# Nanobody edits against a DUF4440 domain

The surface this nanobody covered ran from a helix, through the loop that followed it, onto a set of neighboring strands. It belonged to a DUF4440 domain-containing protein from Burkholderiales. Every structure and every effect on binding described here came from computation, and none was measured.

Target sequence: MAEPLQNVTALPSDLLAAMQARRQALLQMDLERIAPLLDESLRYTHSNGACEDKAGYLAALRRGDYRYHAIDEQPVQAWPLGDGFWTTGEVRMQAIVHGRERHMHNRFLGVWRRTPTGLCLAAYCATPLAAR

Starting nanobody: QVQLQESGGGLVQAGGSLRLSCAASGRTFSTLNLGWYRQAPGKERELVATINSKGYPAYADSVRGRFTIARDNAKNTVYLQMNSLNPEDTAVYYCNARQLSENWSNAPTYWGQGTQVTVSS

The two are predicted to dock like this:
Amino acid sequence: MAEPLQNVTALPSDLLAAMQARRQALLQMDLERIAPLLDESLRYTHSNGACEDKAGYLAALRRGDYRYHAIDEQPVQAWPLGDGFWTTGEVRMQAIVHGRERHMHNRFLGVWRRTPTGLCLAAYCATPLAAR
Amino acid sequence: QVQLQESGGGLVQAGGSLRLSCAASGRTFSTLNLGWYRQAPGKERELVATINSKGYPAYADSVRGRFTIARDNAKNTVYLQMNSLNPEDTAVYYCNARQLSENWSNAPTYWGQGTQVTVSS
């Protein structure tokens, strides 16, 4: 087995659309669009190690703990996982986090589960890439 | 390119009010995220309030309930109404604009030059 399943240009279109919908909803703070993209079993681990379920994650966004101004996800790879996917890649972000400016560069791992309404994020973990 | 010009700062007694204005020129104002930050001498610049392109505001805990951010897209202006001022609010207040981006190389941030607010006891 010589090659990964796909890269950014070969990723399934429904996965790309779900990932883009999530980025756009976060940039606009559109909780009505964020919530249906999250699985009920969500475990979301931020790069500082804080972990939230779906209700906790949405509450943190509603409080204004995270305000994103730029979210650039590249590169991205995806692998089949049943009828869904797991993803890995890098993300660069400009955000206000707990009232402070942050420029973040993380490696992420995400799990997207297929549901009757589409792909939903079921797990997410971010690890900071080496700071300089 | 966006240029930002603050006005409305000054000296005010504790308990008083001021309204800051920030006029923007350049790119389409209605698509920007706007905000107010402040910096007292010897302290880090801190967020005061933001308002996104859809009009959703957010506030730092220290000002919630006392300050109101608003935007007027017809006048390309963002406002900060500051009520019940106390001496800890003394700072230079900066207007901020950010273009939302999915592309890191094109994620510009713009700042005004600042306006001084001084609250005397």

Numbering ran sequentially along each chain, without an antibody scheme. At the outset, the binder's CDR2 lay near target Q28 and D30, its CDR3 reached from the helix to the strands, and its framework met target I96, G99 and E101. Each step edited the baseline, meaning the best binder so far, and replaced it only by ranking better.

## The helix, its loop and the nearby strand

The first step was E102D, in CDR3. The glutamate had rested against the target helix, forming a salt bridge with R23 and a hydrogen bond to Q24. The variant ranked worse, and the prediction could not place it reliably. Aspartate keeps the charge but is one carbon shorter, so it may have fallen short of those partners.

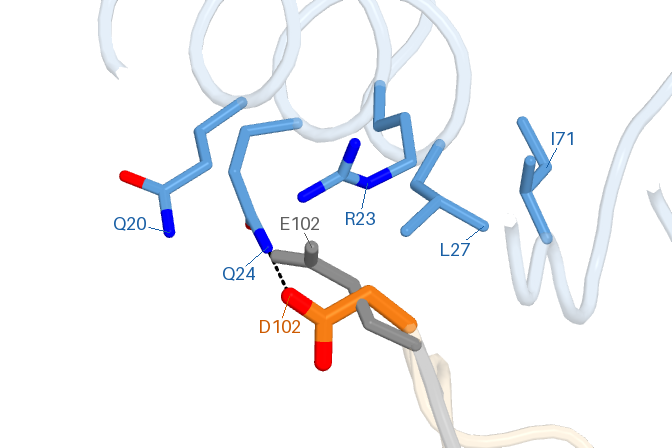
E102D near target R23 and Q24, with the old side chain gray, the new one orange and target residues blue. In every panel, a dashed line is a polar contact in that particular model; the text goes by what most predictions agree on, which may be fewer bonds.

Y56Q replaced a CDR2 tyrosine that only grazed target Q28 and M29. This edit came out ahead in the prediction and entered the baseline. The glutamine hydrogen-bonded to the backbone of target M29, while its own backbone bonded to target R67. A flexible amide probably suited this polar spot better than an underused ring.

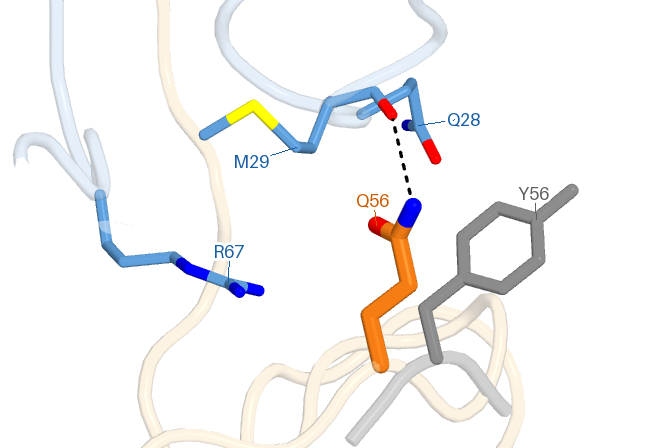
Y56Q with target Q28, M29 and R67.

Next came S101T, at a CDR3 serine whose backbone paired with that of target H69 and I71. The edit was predicted to be harmless, but with no gain it was not kept. Threonine preserved the pairing and added contact with target A70, which suggested that the main chain did the important work here.

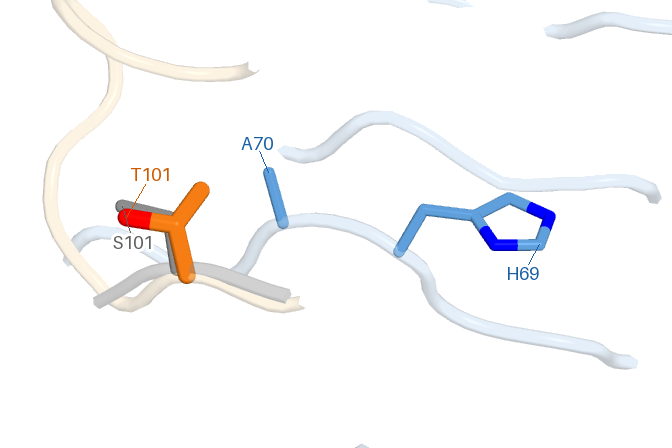
S101T beside target H69 and A70.

S53H changed a CDR2 serine that had no consistent contact in this baseline. It underperformed in silico. The histidine lay against target Q28 and hydrogen-bonded to it, but binder Q56 lost its bond to the backbone of target M29. The ring may have crowded the loop, at a cost its new contact did not repay.

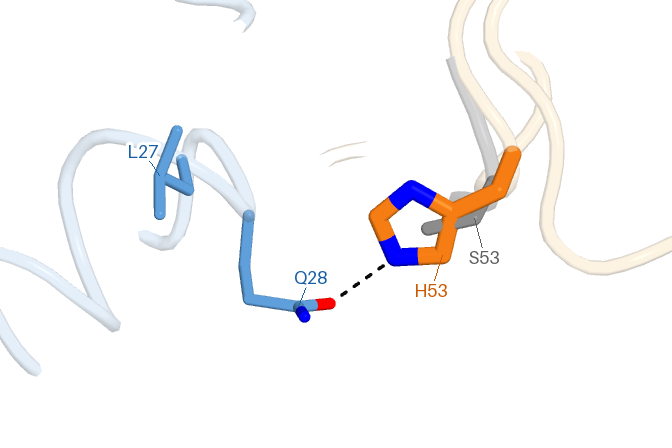
S53H near target L27 and Q28.

## Around target D30 and H69

One step combined P57R in CDR2 with R98N in CDR3. The proline's backbone had bonded to target R67, while the arginine had leaned on target H69 and formed a salt bridge with target E101. Together they were predicted to destabilize the complex. Binder R57 found no stable partner, and N98 touched and hydrogen-bonded to H69 without replacing the bridge. Among other shifts, binder K54 came near the like-charged target R33. Any of these changes could have contributed.

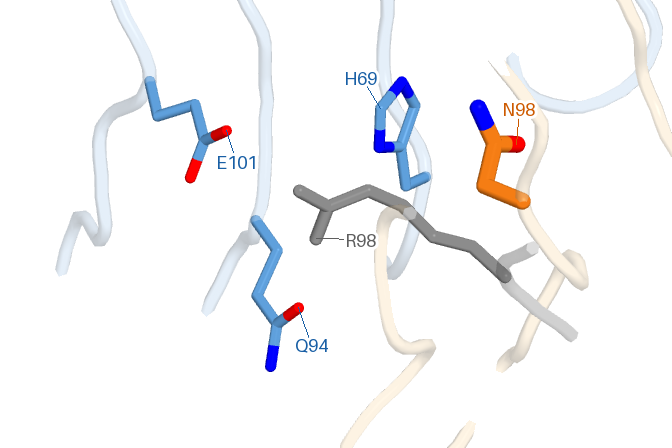
R98N with target H69, Q94 and E101.

N52W in CDR2 was paired with S101Y. The asparagine had lightly brushed target Q28, M29 and R67, and the serine had made the backbone pairing with target H69 and I71. This variant ranked far worse, and its position on the target was uncertain. Large rings may not have fitted where the chains ran so close, though neither edit was tested alone.

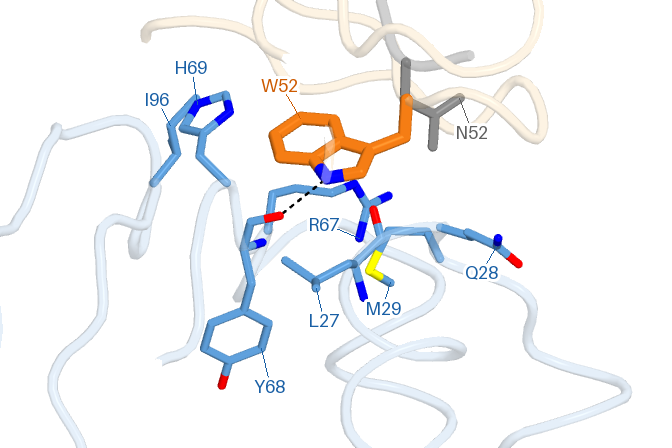
N52W among target Q28, M29, R67 and H69.

K54T exchanged the CDR2 lysine that formed a salt bridge with target D30. The prediction put it far behind and gave no dependable arrangement of the complex. A short, neutral threonine could supply neither the reach nor the charge of lysine, a likely reason for the drop.

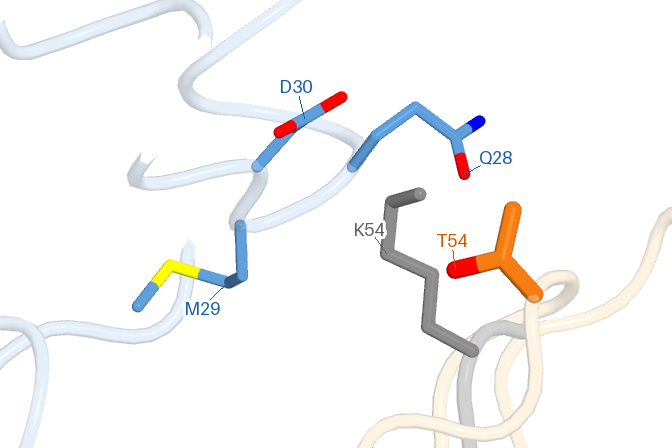
K54T beside target Q28, M29 and D30.

In CDR3, L100M altered a leucine nestled against target L27 and H69. The edit was predicted to be harmful. Methionine touched target L27 and Q28 instead, binder R98 gained a hydrogen bond to target Q94, and binder Q56 lost its bond to target M29. These contacts did not clearly explain the result, although a more flexible side chain can cost more to hold in place.

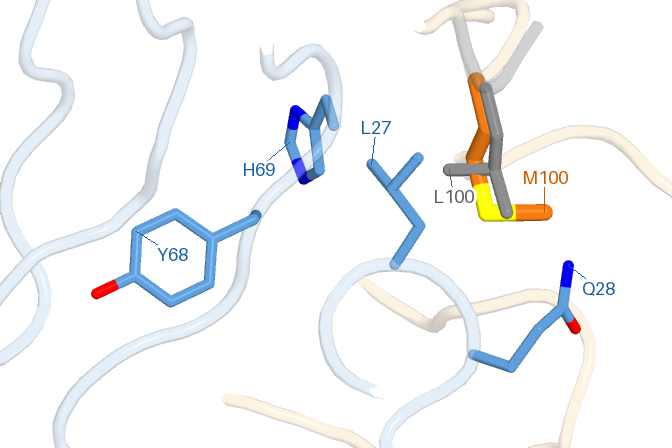
L100M with target L27, Q28 and H69.

N33D in CDR1 arrived with A107T in CDR3. The asparagine had touched and hydrogen-bonded to target H69, whereas the alanine only skimmed target A70 and Q94. The pair underperformed badly in silico, leaving no trustworthy pose. Aspartate adds a charge and loses the amide's ability to donate hydrogen bonds, which might have mattered, but the threonine could also have been responsible.

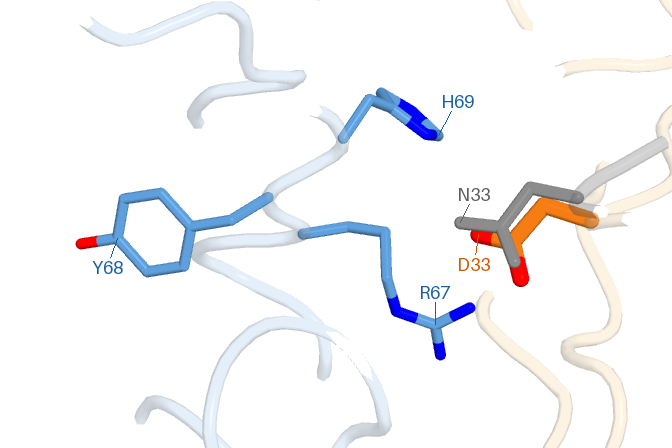
N33D near target R67, Y68 and H69.

## The charged contacts and their neighbors

R98S returned to the arginine that lay on target H69 and bridged to target E101. It ranked worse. Serine still touched H69, but the salt bridge was gone and the binder shifted. In the framework, L47 left target I96 and G99, while Y37 met I96 and R45 bonded to the backbone of G99. The arginine had apparently helped to set the binder's position.

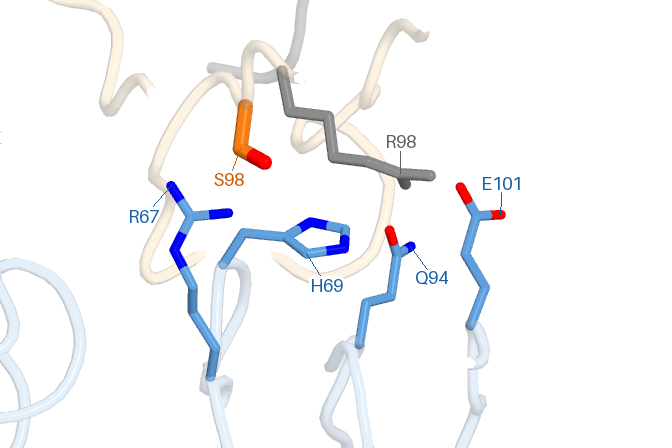
R98S with target R67, H69, Q94 and E101.

R98Y and L100W were then made together, replacing both that bridging arginine and the leucine against target L27 and H69. The combination was predicted to be very harmful, and no reliable pose emerged. Lost charge, added bulk around H69, or both could have accounted for it.

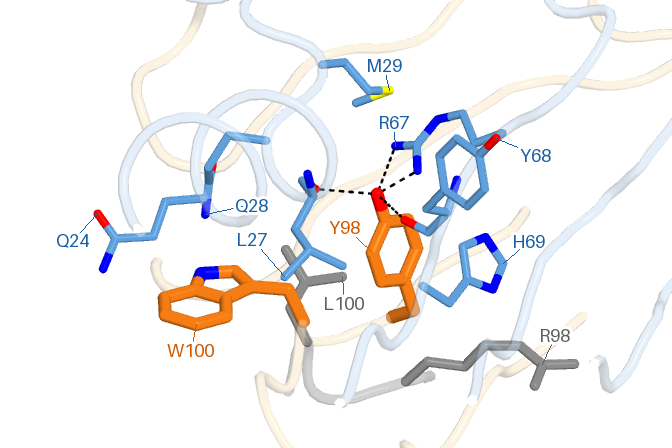
R98Y and L100W near target L27, Q28 and H69.

K54Y put an aromatic ring in place of the lysine paired with target D30. It came out far behind in the prediction, with its placement unresolved. Since both a small and a large neutral residue had fared poorly here, the positive charge or the flexible chain of lysine seemed more important than size.

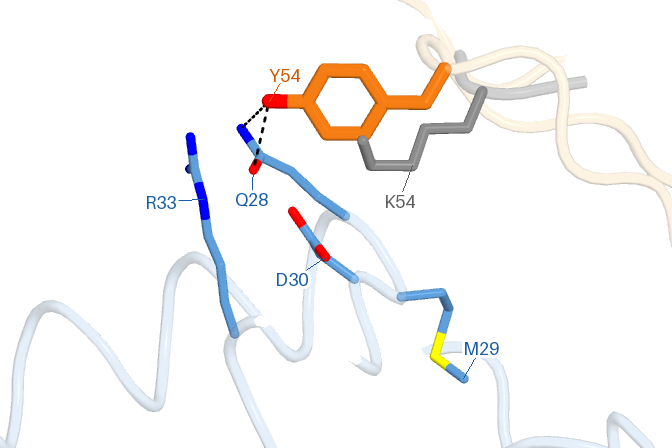
K54Y with target Q28, M29, D30 and R33.

With R98E, the side chain that touched target H69 and bridged to target E101 had its charge reversed. The variant ranked far worse and could not be docked with confidence. An attraction had presumably become a repulsion, which fitted the milder loss seen with neutral serine.

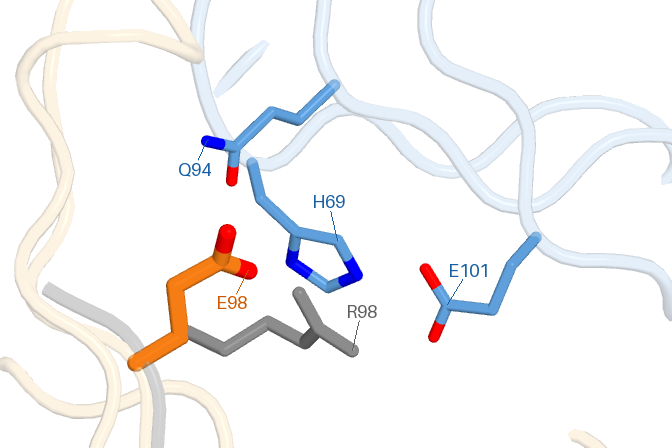
R98E laid onto the earlier design's pose, near target H69, Q94 and E101.

Another step joined S101R to A107F. The serine's backbone had paired with target H69 and I71, and the alanine had made only glancing contact with target A70 and Q94. The edits were predicted to destabilize the complex greatly, and the pose was left in doubt. Either larger side chain might have pushed CDR3 off the strand.

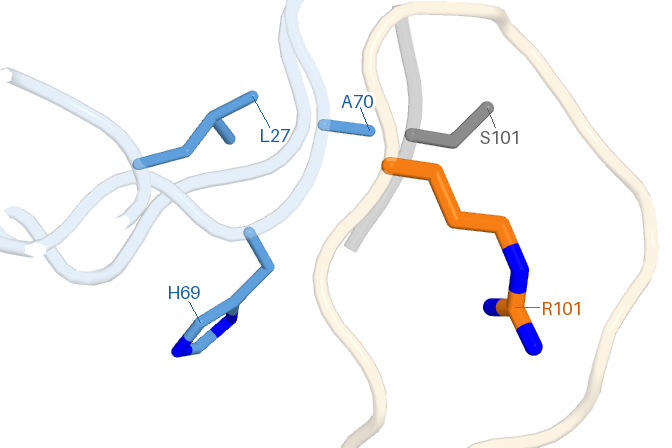
S101R beside target L27, H69 and A70.

## CDR2 and the tip of CDR3

N52P replaced the asparagine that sat loosely by target Q28, M29 and R67. It outperformed the baseline in silico and was carried forward. Proline settled against M29 and R67, and its neighbors rearranged: binder N33 bonded to the backbone of target L27, S53 touched target Q28, and K54 paired backbones with Q28. Meanwhile, the hydrogen bonds from binder Q56 to target M29 and from binder P57 to target R67 disappeared. The compact, rigid ring probably held CDR2 in a shape that fitted better overall.

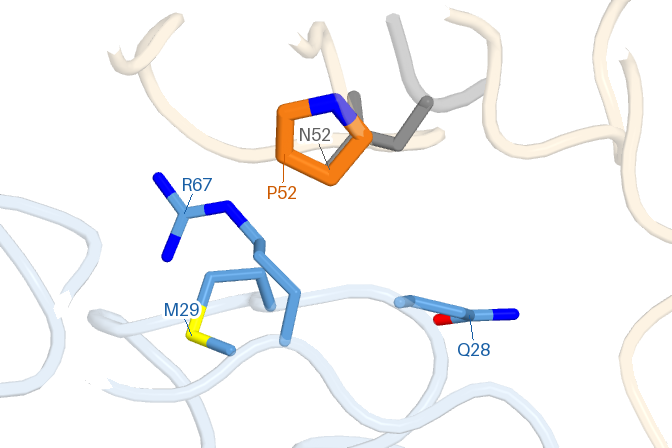
N52P with target Q28, M29 and R67.

S53T was made alongside W104I. The serine now rested on target Q28. The CDR3 tryptophan covered target D72, R92, M93, Q94 and H103, with its backbone bonded to D72. The pair was predicted to be helpful and joined the baseline. Threonine hydrogen-bonded to the backbone of Q28, although binder G55 lost its own bond there. Isoleucine kept the tryptophan's contacts except H103. The full ring therefore seemed unnecessary, but the gain could not be assigned to either edit.

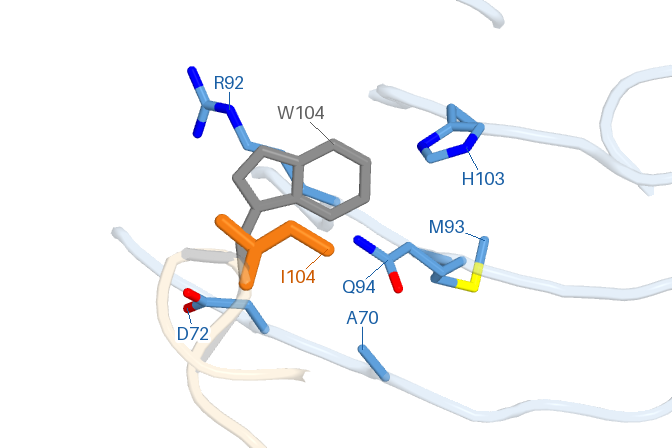
W104I with target D72, R92, M93, Q94 and H103.

A58G in CDR2 was combined with I104G. The alanine had been in marginal contact with target R63, G64 and R67, while the isoleucine lay across target D72, R92, M93 and Q94. The variant ranked far worse. It adopted a different pose, with G58 just reaching target R67 and I96, and G104 pairing backbones with target E73 and Q74. Loss of the isoleucine's packing was a plausible cause, though either glycine could have loosened its loop.

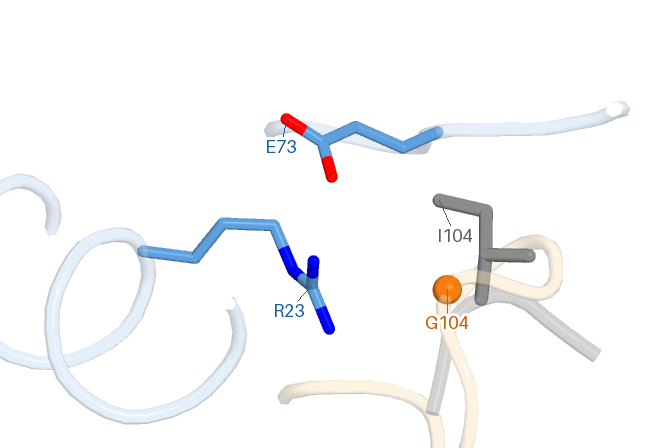
I104G near target R23 and E73, with the old binder laid onto the new pose.

## What this surface asked of a binder

The best design carried N52P, S53T, Y56Q and W104I. It ranked far better than the start, and its interface was predicted with confidence.

Final nanobody: QVQLQESGGGLVQAGGSLRLSCAASGRTFSTLNLGWYRQAPGKERELVATIPTKGQPAYADSVRGRFTIARDNAKNTVYLQMNSLNPEDTAVYYCNARQLSENISNAPTYWGQGTQVTVSS

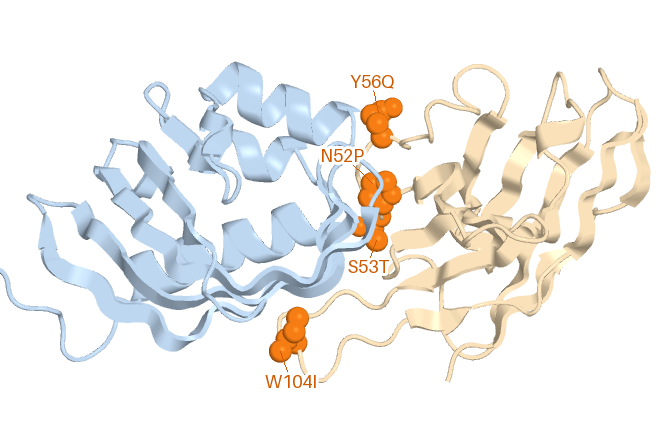
The whole final complex, with the target pale blue, the binder pale orange and the side chains that differ from the start as orange spheres.

In CDR3, the predictions favored arginine at binder position 98, facing target E101, and glutamate at 102, long enough to reach target R23 and Q24. They preferred leucine to methionine at 100, beside target L27, and accepted serine or threonine at 101, where the backbone paired with target H69 and I71. A hydrophobic side chain at 104 covered the strands around target M93, and isoleucine appeared sufficient.

In CDR2, they favored a close fit to the target backbone around Q28 and M29, with proline at 52, a small hydroxyl-bearing residue at 53 and glutamine at 56. Lysine was preferred at 54, although in the final model it lay against target D30 without a clear salt bridge. Binder N33, bonded to the backbone of target L27 and Y68, and framework Y37 and L47, against target E101, I96 and G99, completed the interface.

The clearest things to avoid were removing the positive residues at 54 and 98, shortening the acid at 102 and putting histidine at 53. Bulky residues at 52, 100, 101 and 107, aspartate at 33 and glycine at 58 and 104 were disfavored only within paired edits, so those warnings remained less certain.